Student: The target is ribosome recycling factor from Candidatus Absconditabacteria.
Target sequence: MDSDNMKKQMNKSIKHLENELASLQLGRASTSLVDGIDVFVSSWGMTQKINQLGNTTILDAQSIKIQPWDKSIVSDIEKAIYNSGLGLTPINQGDGIIINIPPLTQERRKELVKYVNKLGENTKISLRNIRHDTLKDIKTQYQQEEISENEKNLKEEEIDKTMKEFNQKVDEITKNKSDEIMKI
Starting binder: MPLSELSDAELREAFEEALDAMEELSASGGGDDDDDGDEAREEIRKIAISLLNALWFRGAAAEAQ

Co-folded model of the target and the binder:
């Protein structure tokens, strides 16, 4: 294993963190907020997910519209949303349902920041595992006389420098996201 | 246990437990081909996000009172 492979794996961990942070619901409507809700359709005697029963769209930044394929099941969908325990209040419009998404409070922003920081710490754990595996390979190469003691020491120093750089990158990414959450 | 049966305190505790589970799964991280570990990590993240959203919506409803 070489320095380029370690950096490639560490960059994958950074990209995963960036993707997770990009997917966070920052007080805006998203179909993912309701897609997992199970609806008992009384006329069928069956349970189906909302996204199988109709079209879910974002009406605006603070509203989701659920348009069922069959308007006769609108009340079943309404009941399922109330019974989900998520705290969403559906507005029945006869042929569909509108859900208003509440604004973020300061307390919710702090919970989001806590989640962001946990993702950052988990990324740092992944980085430490990658470093451990790389150091293990270098130790094996030295024990098999594939590299000298001087080469081993230089590789270890490069790894420590790279690790410091990637930890700082994680701190920067999480801080920037946390500052964004607290400002919006 | 459905989210509707949890109190706000129980929701917060469940969220903290989900965060702790995320950390434990990250510490035990396998290689790139650990599909069972990847599935478990994704599932716990989905749970944590669901709890976070529930805390958001129920907290906002209480404040609107």
The structures here are modelled, and every effect on binding is read from a computed interface score, not from an experiment. First candidate: explain what E23G and R58K, made together, do to the binding of the binder.

Tutor: They are predicted to enhance it, by a plain margin, so both mutations enter the baseline. Binder Glu23, on helix 1, had a salt bridge with target Lys118; Gly23 only grazes Lys118, Asn122 and Ile125. On helix 2, the Arg58 side chain hydrogen-bonded to the backbone of target Gly85 and lay on Leu86 and Gly87, while Lys58 holds no steady contact. Contacts are lost on both sides, so they don't explain the gain.

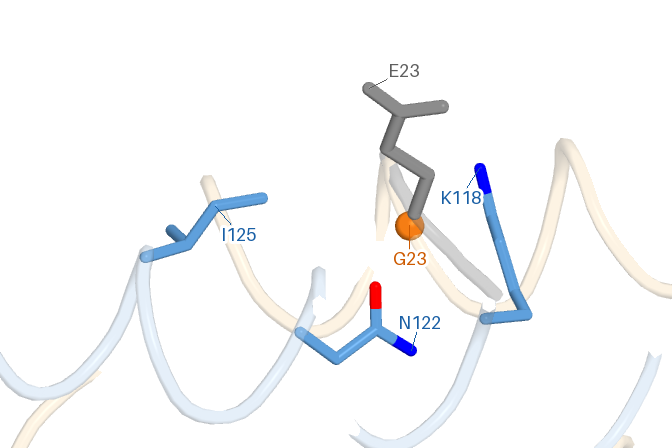
E23G beside target residues Lys118, Asn122 and Ile125, with the old side chain gray, the new one orange and the target blue. Each close-up shows one of several predicted models, with close polar atoms joined by dashes; the description keeps to bonds found in a majority of the models.

Student: Is the next candidate, R12H with L52G and L55D, something I'd regret ordering, binding-wise?

Tutor: Probably; predicted binding gets far worse, and the baseline stays. Binder Arg12, on helix 1, forms salt bridges with target Glu107 and Glu111. On helix 2, Leu52 lies against Glu111, Leu112 and Tyr115, and Leu55 touches Glu111. With all three changed, the model finds no pose it trusts. One likely factor is that glycine has no side chain to replace Leu52's nonpolar contacts, but the three effects can't be separated.

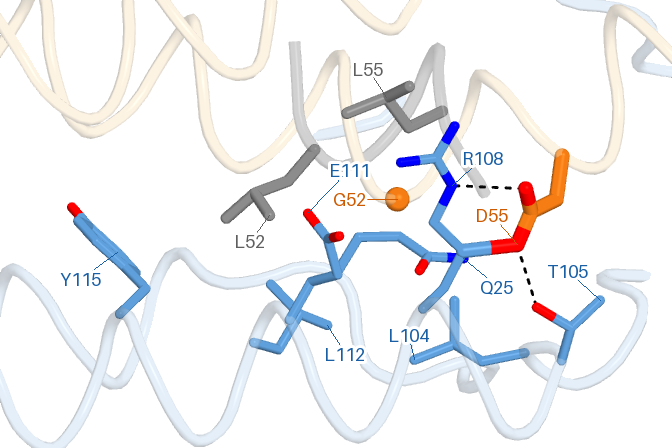
L52G and L55D near target residues Arg108, Glu111, Leu112 and Tyr115.

Student: Will the target be bound less tightly after L19D and G23Q?

Tutor: Yes, far less tightly, by the prediction, so neither is kept. Binder Leu19, on helix 1, rests on target Lys114, Tyr115 and Lys118; Gly23 makes only light contact one stretch further along. The variant has no reliable pose. Asp19 could attract the lysines, but it presumably gives up nonpolar contact with Tyr115. The share due to Gln23 is unknown.

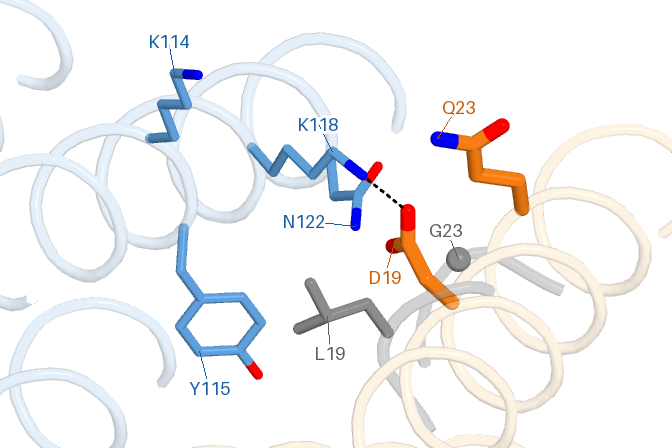
L19D and G23Q near target residues Lys114, Tyr115, Lys118 and Asn122.

Student: Explain what R12D, L52E and F57D do to the binding of the binder.

Tutor: Together they are predicted to impair it severely, and the baseline is unchanged. Arg12 pairs with target Glu107 and Glu111, Leu52 covers Glu111, Leu112 and Tyr115, and Phe57, on helix 2, sits on Leu86, Gly87, Leu88 and Pro102. All three replacements are acidic, two of them at positions that touch Glu111, so charge repulsion is a plausible cause. No dependable pose remains to show it.

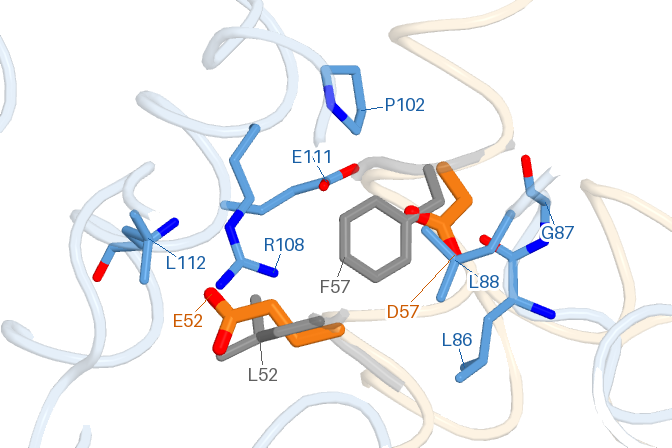
L52E and F57D, laid onto the earlier pose, near target residues Leu86, Pro102, Glu111 and Leu112.

Student: Is M22R plus R45A something I'd regret ordering, binding-wise?

Tutor: Probably; the predicted loss is large, and the baseline stands. Binder Met22, on helix 1, packs against target Tyr115. Arg45, on helix 2, forms a salt bridge with target Glu20. Alanine can't make that charge pair, which may account for part of the damage, but M22R came along with it and the new pose is uncertain.

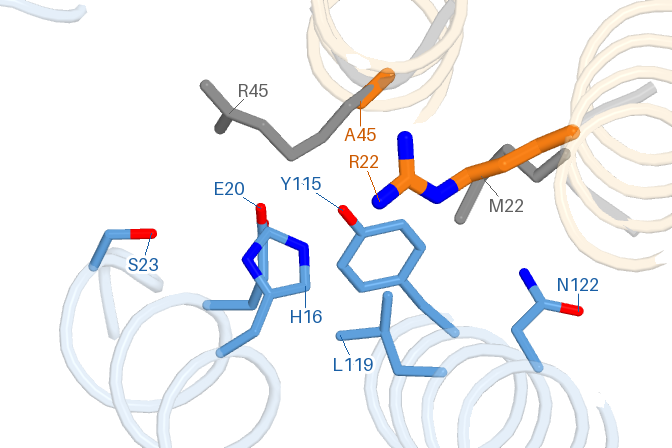
M22R and R45A, laid onto the earlier pose, near target residues Glu20, Tyr115 and Leu119.

Student: Will the target be bound less tightly after R45D and F57I?

Tutor: Yes, less tightly, according to the model, though the drop is smaller than in the last few candidates. The baseline remains. Asp45 would put a negative charge where Arg45 had paired with target Glu20, so repulsion is a reasonable suspect. Ile57 replaces an aromatic ring that lay on Leu86, Gly87, Leu88 and Pro102. The model is unsure of the pose, so the blame can't be divided.

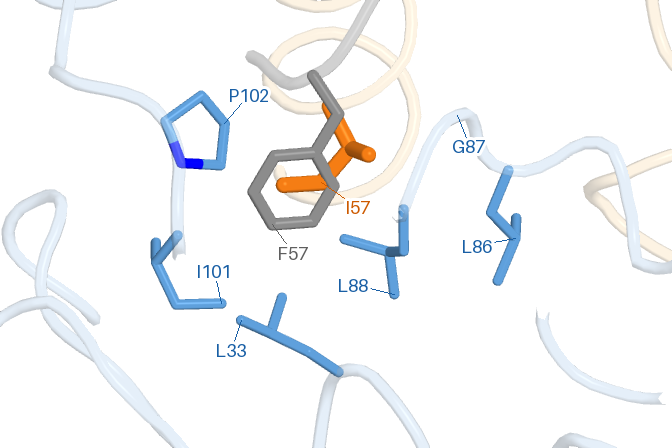
F57I near target residues Leu86, Gly87, Leu88 and Pro102.

Student: Explain what N53K and G59D do to the binding of the binder.

Tutor: They are predicted to enhance it greatly, and both join the baseline. Binder Asn53, on helix 2, had a hydrogen bond to target Arg108; Lys53 packs on Leu26 instead. Gly59, near the end of the same helix, touched nothing steadily, whereas Asp59 forms a salt bridge with Arg108 and a hydrogen bond to Thr105. The new pairing of opposite charges probably helps. Nearby, Ile49 gains Leu24, and Leu52 and Trp56 gain Leu26, while Leu52 loses Tyr115 and Leu55 loses Glu111.

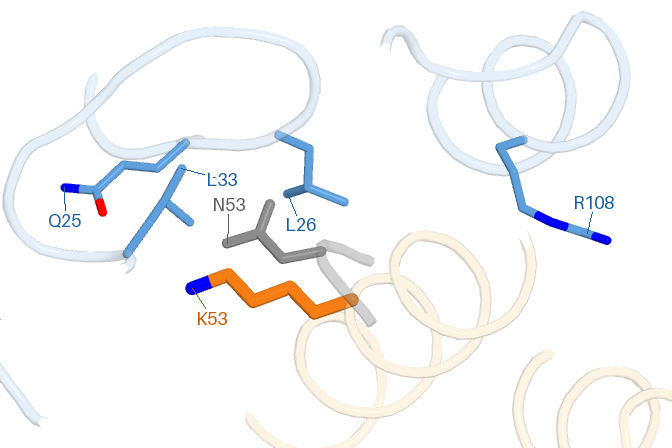
N53K near target residues Leu26, Leu33 and Arg108.

Student: Is L55A with F57L and A64R something I'd regret ordering, binding-wise?

Tutor: No, binding is predicted to improve, and the baseline takes all three. Ala55 still touches target Arg108, as Leu55 did. Leu57 rests on target Leu33, where Phe57 had rested on Leu86. Arg64, near the binder's C-terminal end, reaches nothing steadily, just like Ala64, and Lys53 loses Leu26. Nothing in these contacts clearly accounts for the improvement.

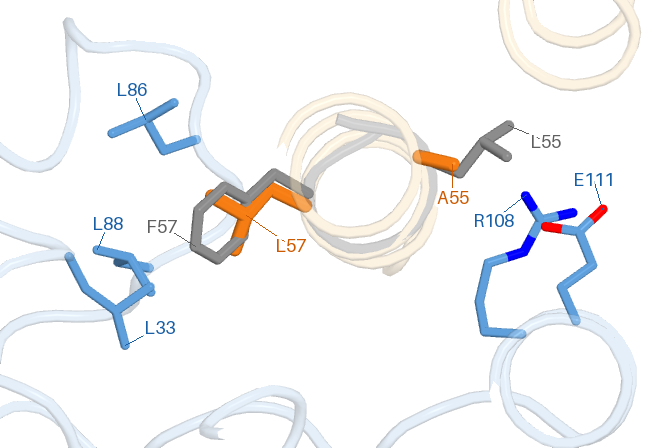
L55A and F57L near target residues Leu33, Leu86 and Arg108.

Student: Will the target be bound less tightly after R45A, L52A and D59S?

Tutor: Yes, far less tightly, the prediction says, so the baseline holds. Arg45 pairs with target Glu20 and also touches Leu119. Leu52 packs on Leu26, Glu111 and Leu112, and Asp59 pairs with Arg108. The mutations remove two charges and shrink a nonpolar side chain, which plausibly weakens several contacts at once. The modelled pose is no longer trustworthy, and no single mutation can be blamed.

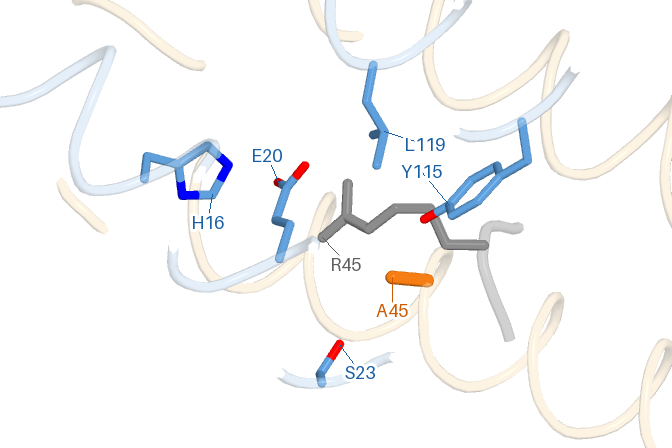
R45A near target residues Glu20, Tyr115 and Leu119.

Student: Explain what S26A, G30A and A61E do to the binding of the binder.

Tutor: They are predicted to enhance it plainly, and all three are carried forward. Ala26, on helix 1, keeps Ser26's contact with target Asn122. Ala30, in the loop between the helices, now brushes Asn129. On helix 2, Ala61 only skimmed Gly85, Leu86 and Gly87; the Glu61 side chain hydrogen-bonds to the backbone of Gly87 and packs there. Arg64 also gains a hydrogen bond to the backbone of Tyr82. These added polar contacts may contribute, though the trial doesn't isolate them.

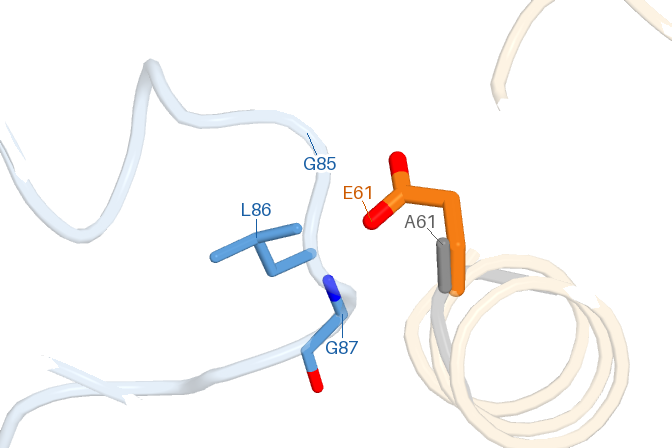
A61E near target residues Gly85, Leu86 and Gly87.

Student: Is D8E plus R12Y something I'd regret ordering, binding-wise?

Tutor: Probably; binding is predicted to get far worse, and the baseline stays put. Both positions are on helix 1: Asp8 pairs with target Arg108, and Arg12 with Glu107. Glu8 keeps its negative charge, but Tyr12 loses the positive one, so the second change looks the more suspect. That is only an inference, since the model offers no firm pose.

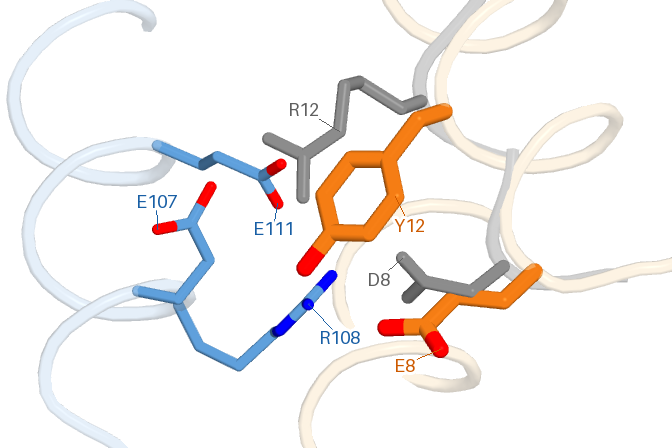
D8E and R12Y, laid onto the earlier pose, near target residues Glu107, Arg108 and Glu111.

Student: Will the target be bound less tightly after G23P, G31F and I49M?

Tutor: Yes, far less tightly, as modelled, and none is adopted. Gly23 lightly touches target Lys118 and Asn122, loop residue Gly31 lightly touches Asn129, and Ile49, on helix 2, packs on Leu24 and Tyr115. Proline tends to disrupt a helix, so Pro23 may disturb helix 1 itself. The pose is too uncertain to confirm that or to clear the other two.

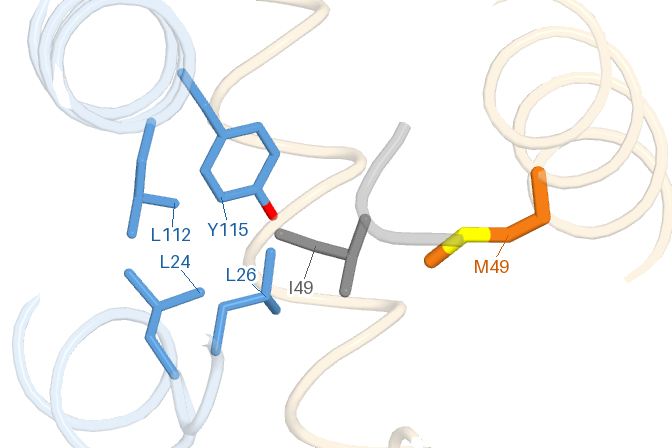
I49M, laid onto the earlier pose, near target residues Leu24, Leu26 and Tyr115.

Student: Explain what F15Y, L52W and E61D do to the binding of the binder.

Tutor: The prediction is a severe loss, so the baseline is kept. Phe15, on helix 1, packs on target Glu111 and Tyr115; Leu52 sits among Leu26, Glu111 and Leu112; Glu61 holds the backbone of Gly87. Tryptophan is much bulkier than leucine and may not fit at position 52. With no confident pose, the other two mutations remain possible causes.

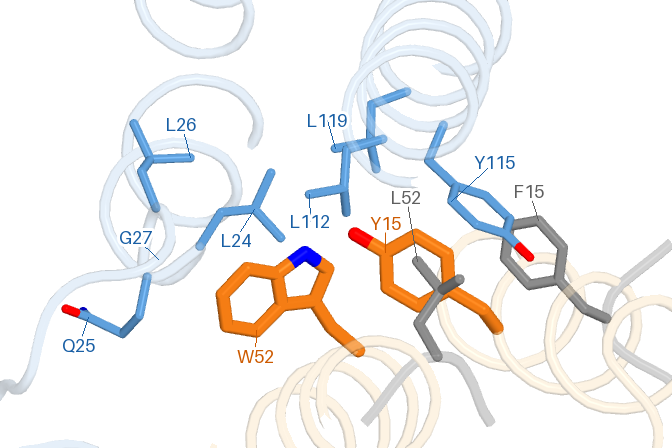
F15Y and L52W near target residues Leu26, Leu112 and Tyr115.

Student: Is E16L with L19N and L57A something I'd regret ordering, binding-wise?

Tutor: Probably; a large loss is predicted, and the baseline doesn't change. On helix 1, Glu16 forms a salt bridge with target Lys114, and Leu19 packs on Lys114, Tyr115 and Lys118. On helix 2, Leu57 touches Leu86. Leu16 can't keep the charge pair, and the other two changes reduce nonpolar surface, so a combined weakening is plausible. The pose can't be relied on for more detail.

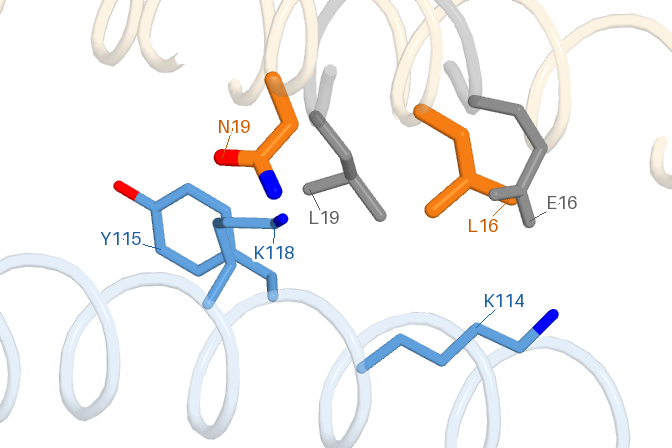
E16L and L19N, laid onto the earlier pose, near target residues Lys114, Tyr115 and Lys118.

Student: Will the target be bound less tightly after D33P and K53T?

Tutor: No, about equally tightly, by the prediction; with no gain, the baseline stays as it is. Loop position 33 has no steady target contact with either residue. Lys53 lightly touches Leu26, Ser32 and Leu33, and Thr53 keeps only a slight touch on Leu26. Little contact was at stake, which fits the small effect.

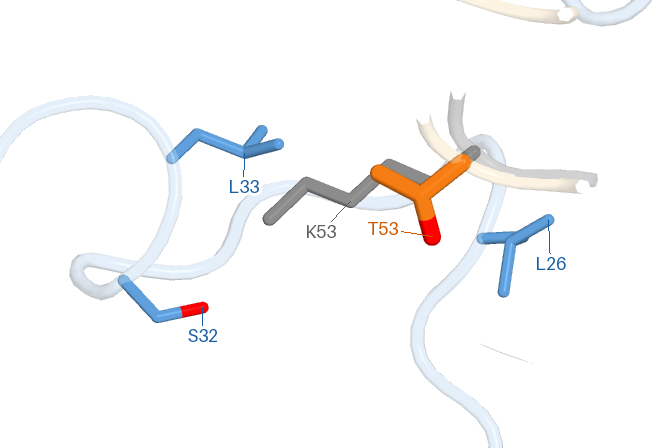
K53T near target residues Leu26, Ser32 and Leu33.

Student: Explain what R12E and A60G do to the binding of the binder.

Tutor: They are predicted to impair it, plainly but not drastically, so the baseline survives. Arg12's salt bridge with target Glu107 is replaced by Glu12 sitting close to Glu107 and Glu111, all negatively charged, and that repulsion probably hurts. On helix 2, Ala60 packs on Gly87 and Pro102, while Gly60 barely meets Pro102. Glu61 also loses its hydrogen bond to Gly87, and Arg64 trades Tyr82 for Thr89.

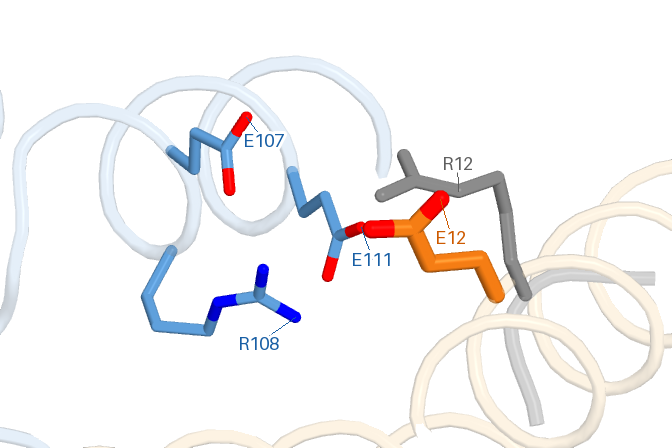
R12E near target residues Glu107, Arg108 and Glu111.

Student: Is A55F with A60D and E61D something I'd regret ordering, binding-wise?

Tutor: Probably; predicted binding is far worse, and the baseline is retained. New contacts do form: Phe55 packs on target Arg108 and Glu111, and Asp60 pairs with Arg108. But the whole pose shifts. Asp61 loses Glu61's hold on Gly87, and Trp56 loses its packing on Pro102 and its hydrogen bond to the backbone of Pro103. The larger Phe55 may force the shift, though the trial can't prove it.

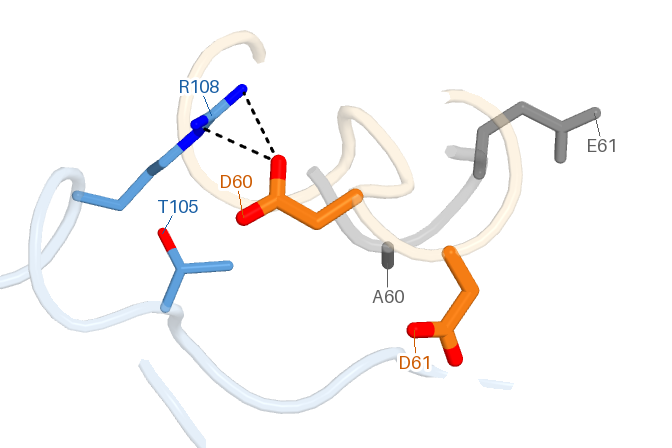
A60D and E61D near target residues Thr105 and Arg108, with the old binder laid onto the new pose.

Student: Will the target be bound less tightly after M22G, R45I and E61D?

Tutor: Yes, far less tightly, on the model's estimate, and the baseline is final. Met22 packs on target Tyr115, Lys118 and Leu119, and its backbone hydrogen-bonds to Asn122. Arg45 pairs with Glu20, and Glu61 holds Gly87. Ile45 carries no charge to pair with Glu20, a likely but unisolated part of the loss. The resulting pose is unclear.

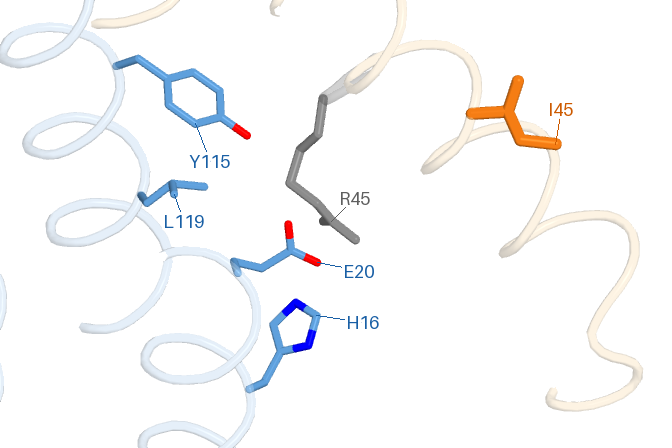
R45I, laid onto the earlier pose, near target residues Glu20, Tyr115 and Leu119.

Student: So which design is the overall best?

Tutor: The one left by the A61E candidate, predicted to bind far better than the start.
Final binder: MPLSELSDAELREAFEEALDAMGELAASGAGDDDDDGDEAREEIRKIAISLLKAAWLKDAEAERQ

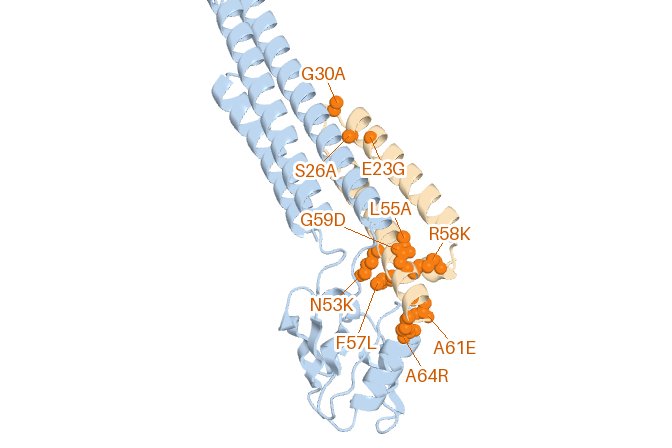
The whole final complex, with the target pale blue, the binder pale orange and side chains that differ from the start as orange spheres.

Student: What does this target want from a binder?

Tutor: The predictions favor two helices with nonpolar side chains in the middle and matched charges around them. Phe15, Leu19, Met22, Ile49 and Leu52 cover target Tyr115 and its neighbors. Polar, charged or much smaller or larger replacements at 19 and 52 appear only in candidates that do far worse. Trp56 was never mutated, but it fills a pocket of contacts around Gly27, Pro102 and Leu104.

For charge, keep Arg12 facing Glu107, Arg45 facing Glu20, Glu16 facing Lys114, and acids at 8 and 59 facing Arg108. Every replacement tried at 12 or 45 comes with a predicted loss, though always alongside other mutations.

Near Gly87, the predictions favor small Ala60 and Glu61; E61D appears only in losing combinations. Position 57 accepts leucine in an improved candidate, while Asp, Ile and Ala there accompany losses. Position 55 looks better small, and position 53 looks tolerant. Avoid acids facing Glu20, Glu107 or Glu111, and avoid proline within helix 1. Since most mutations were tested in groups, treat each of these as a lead, not a rule.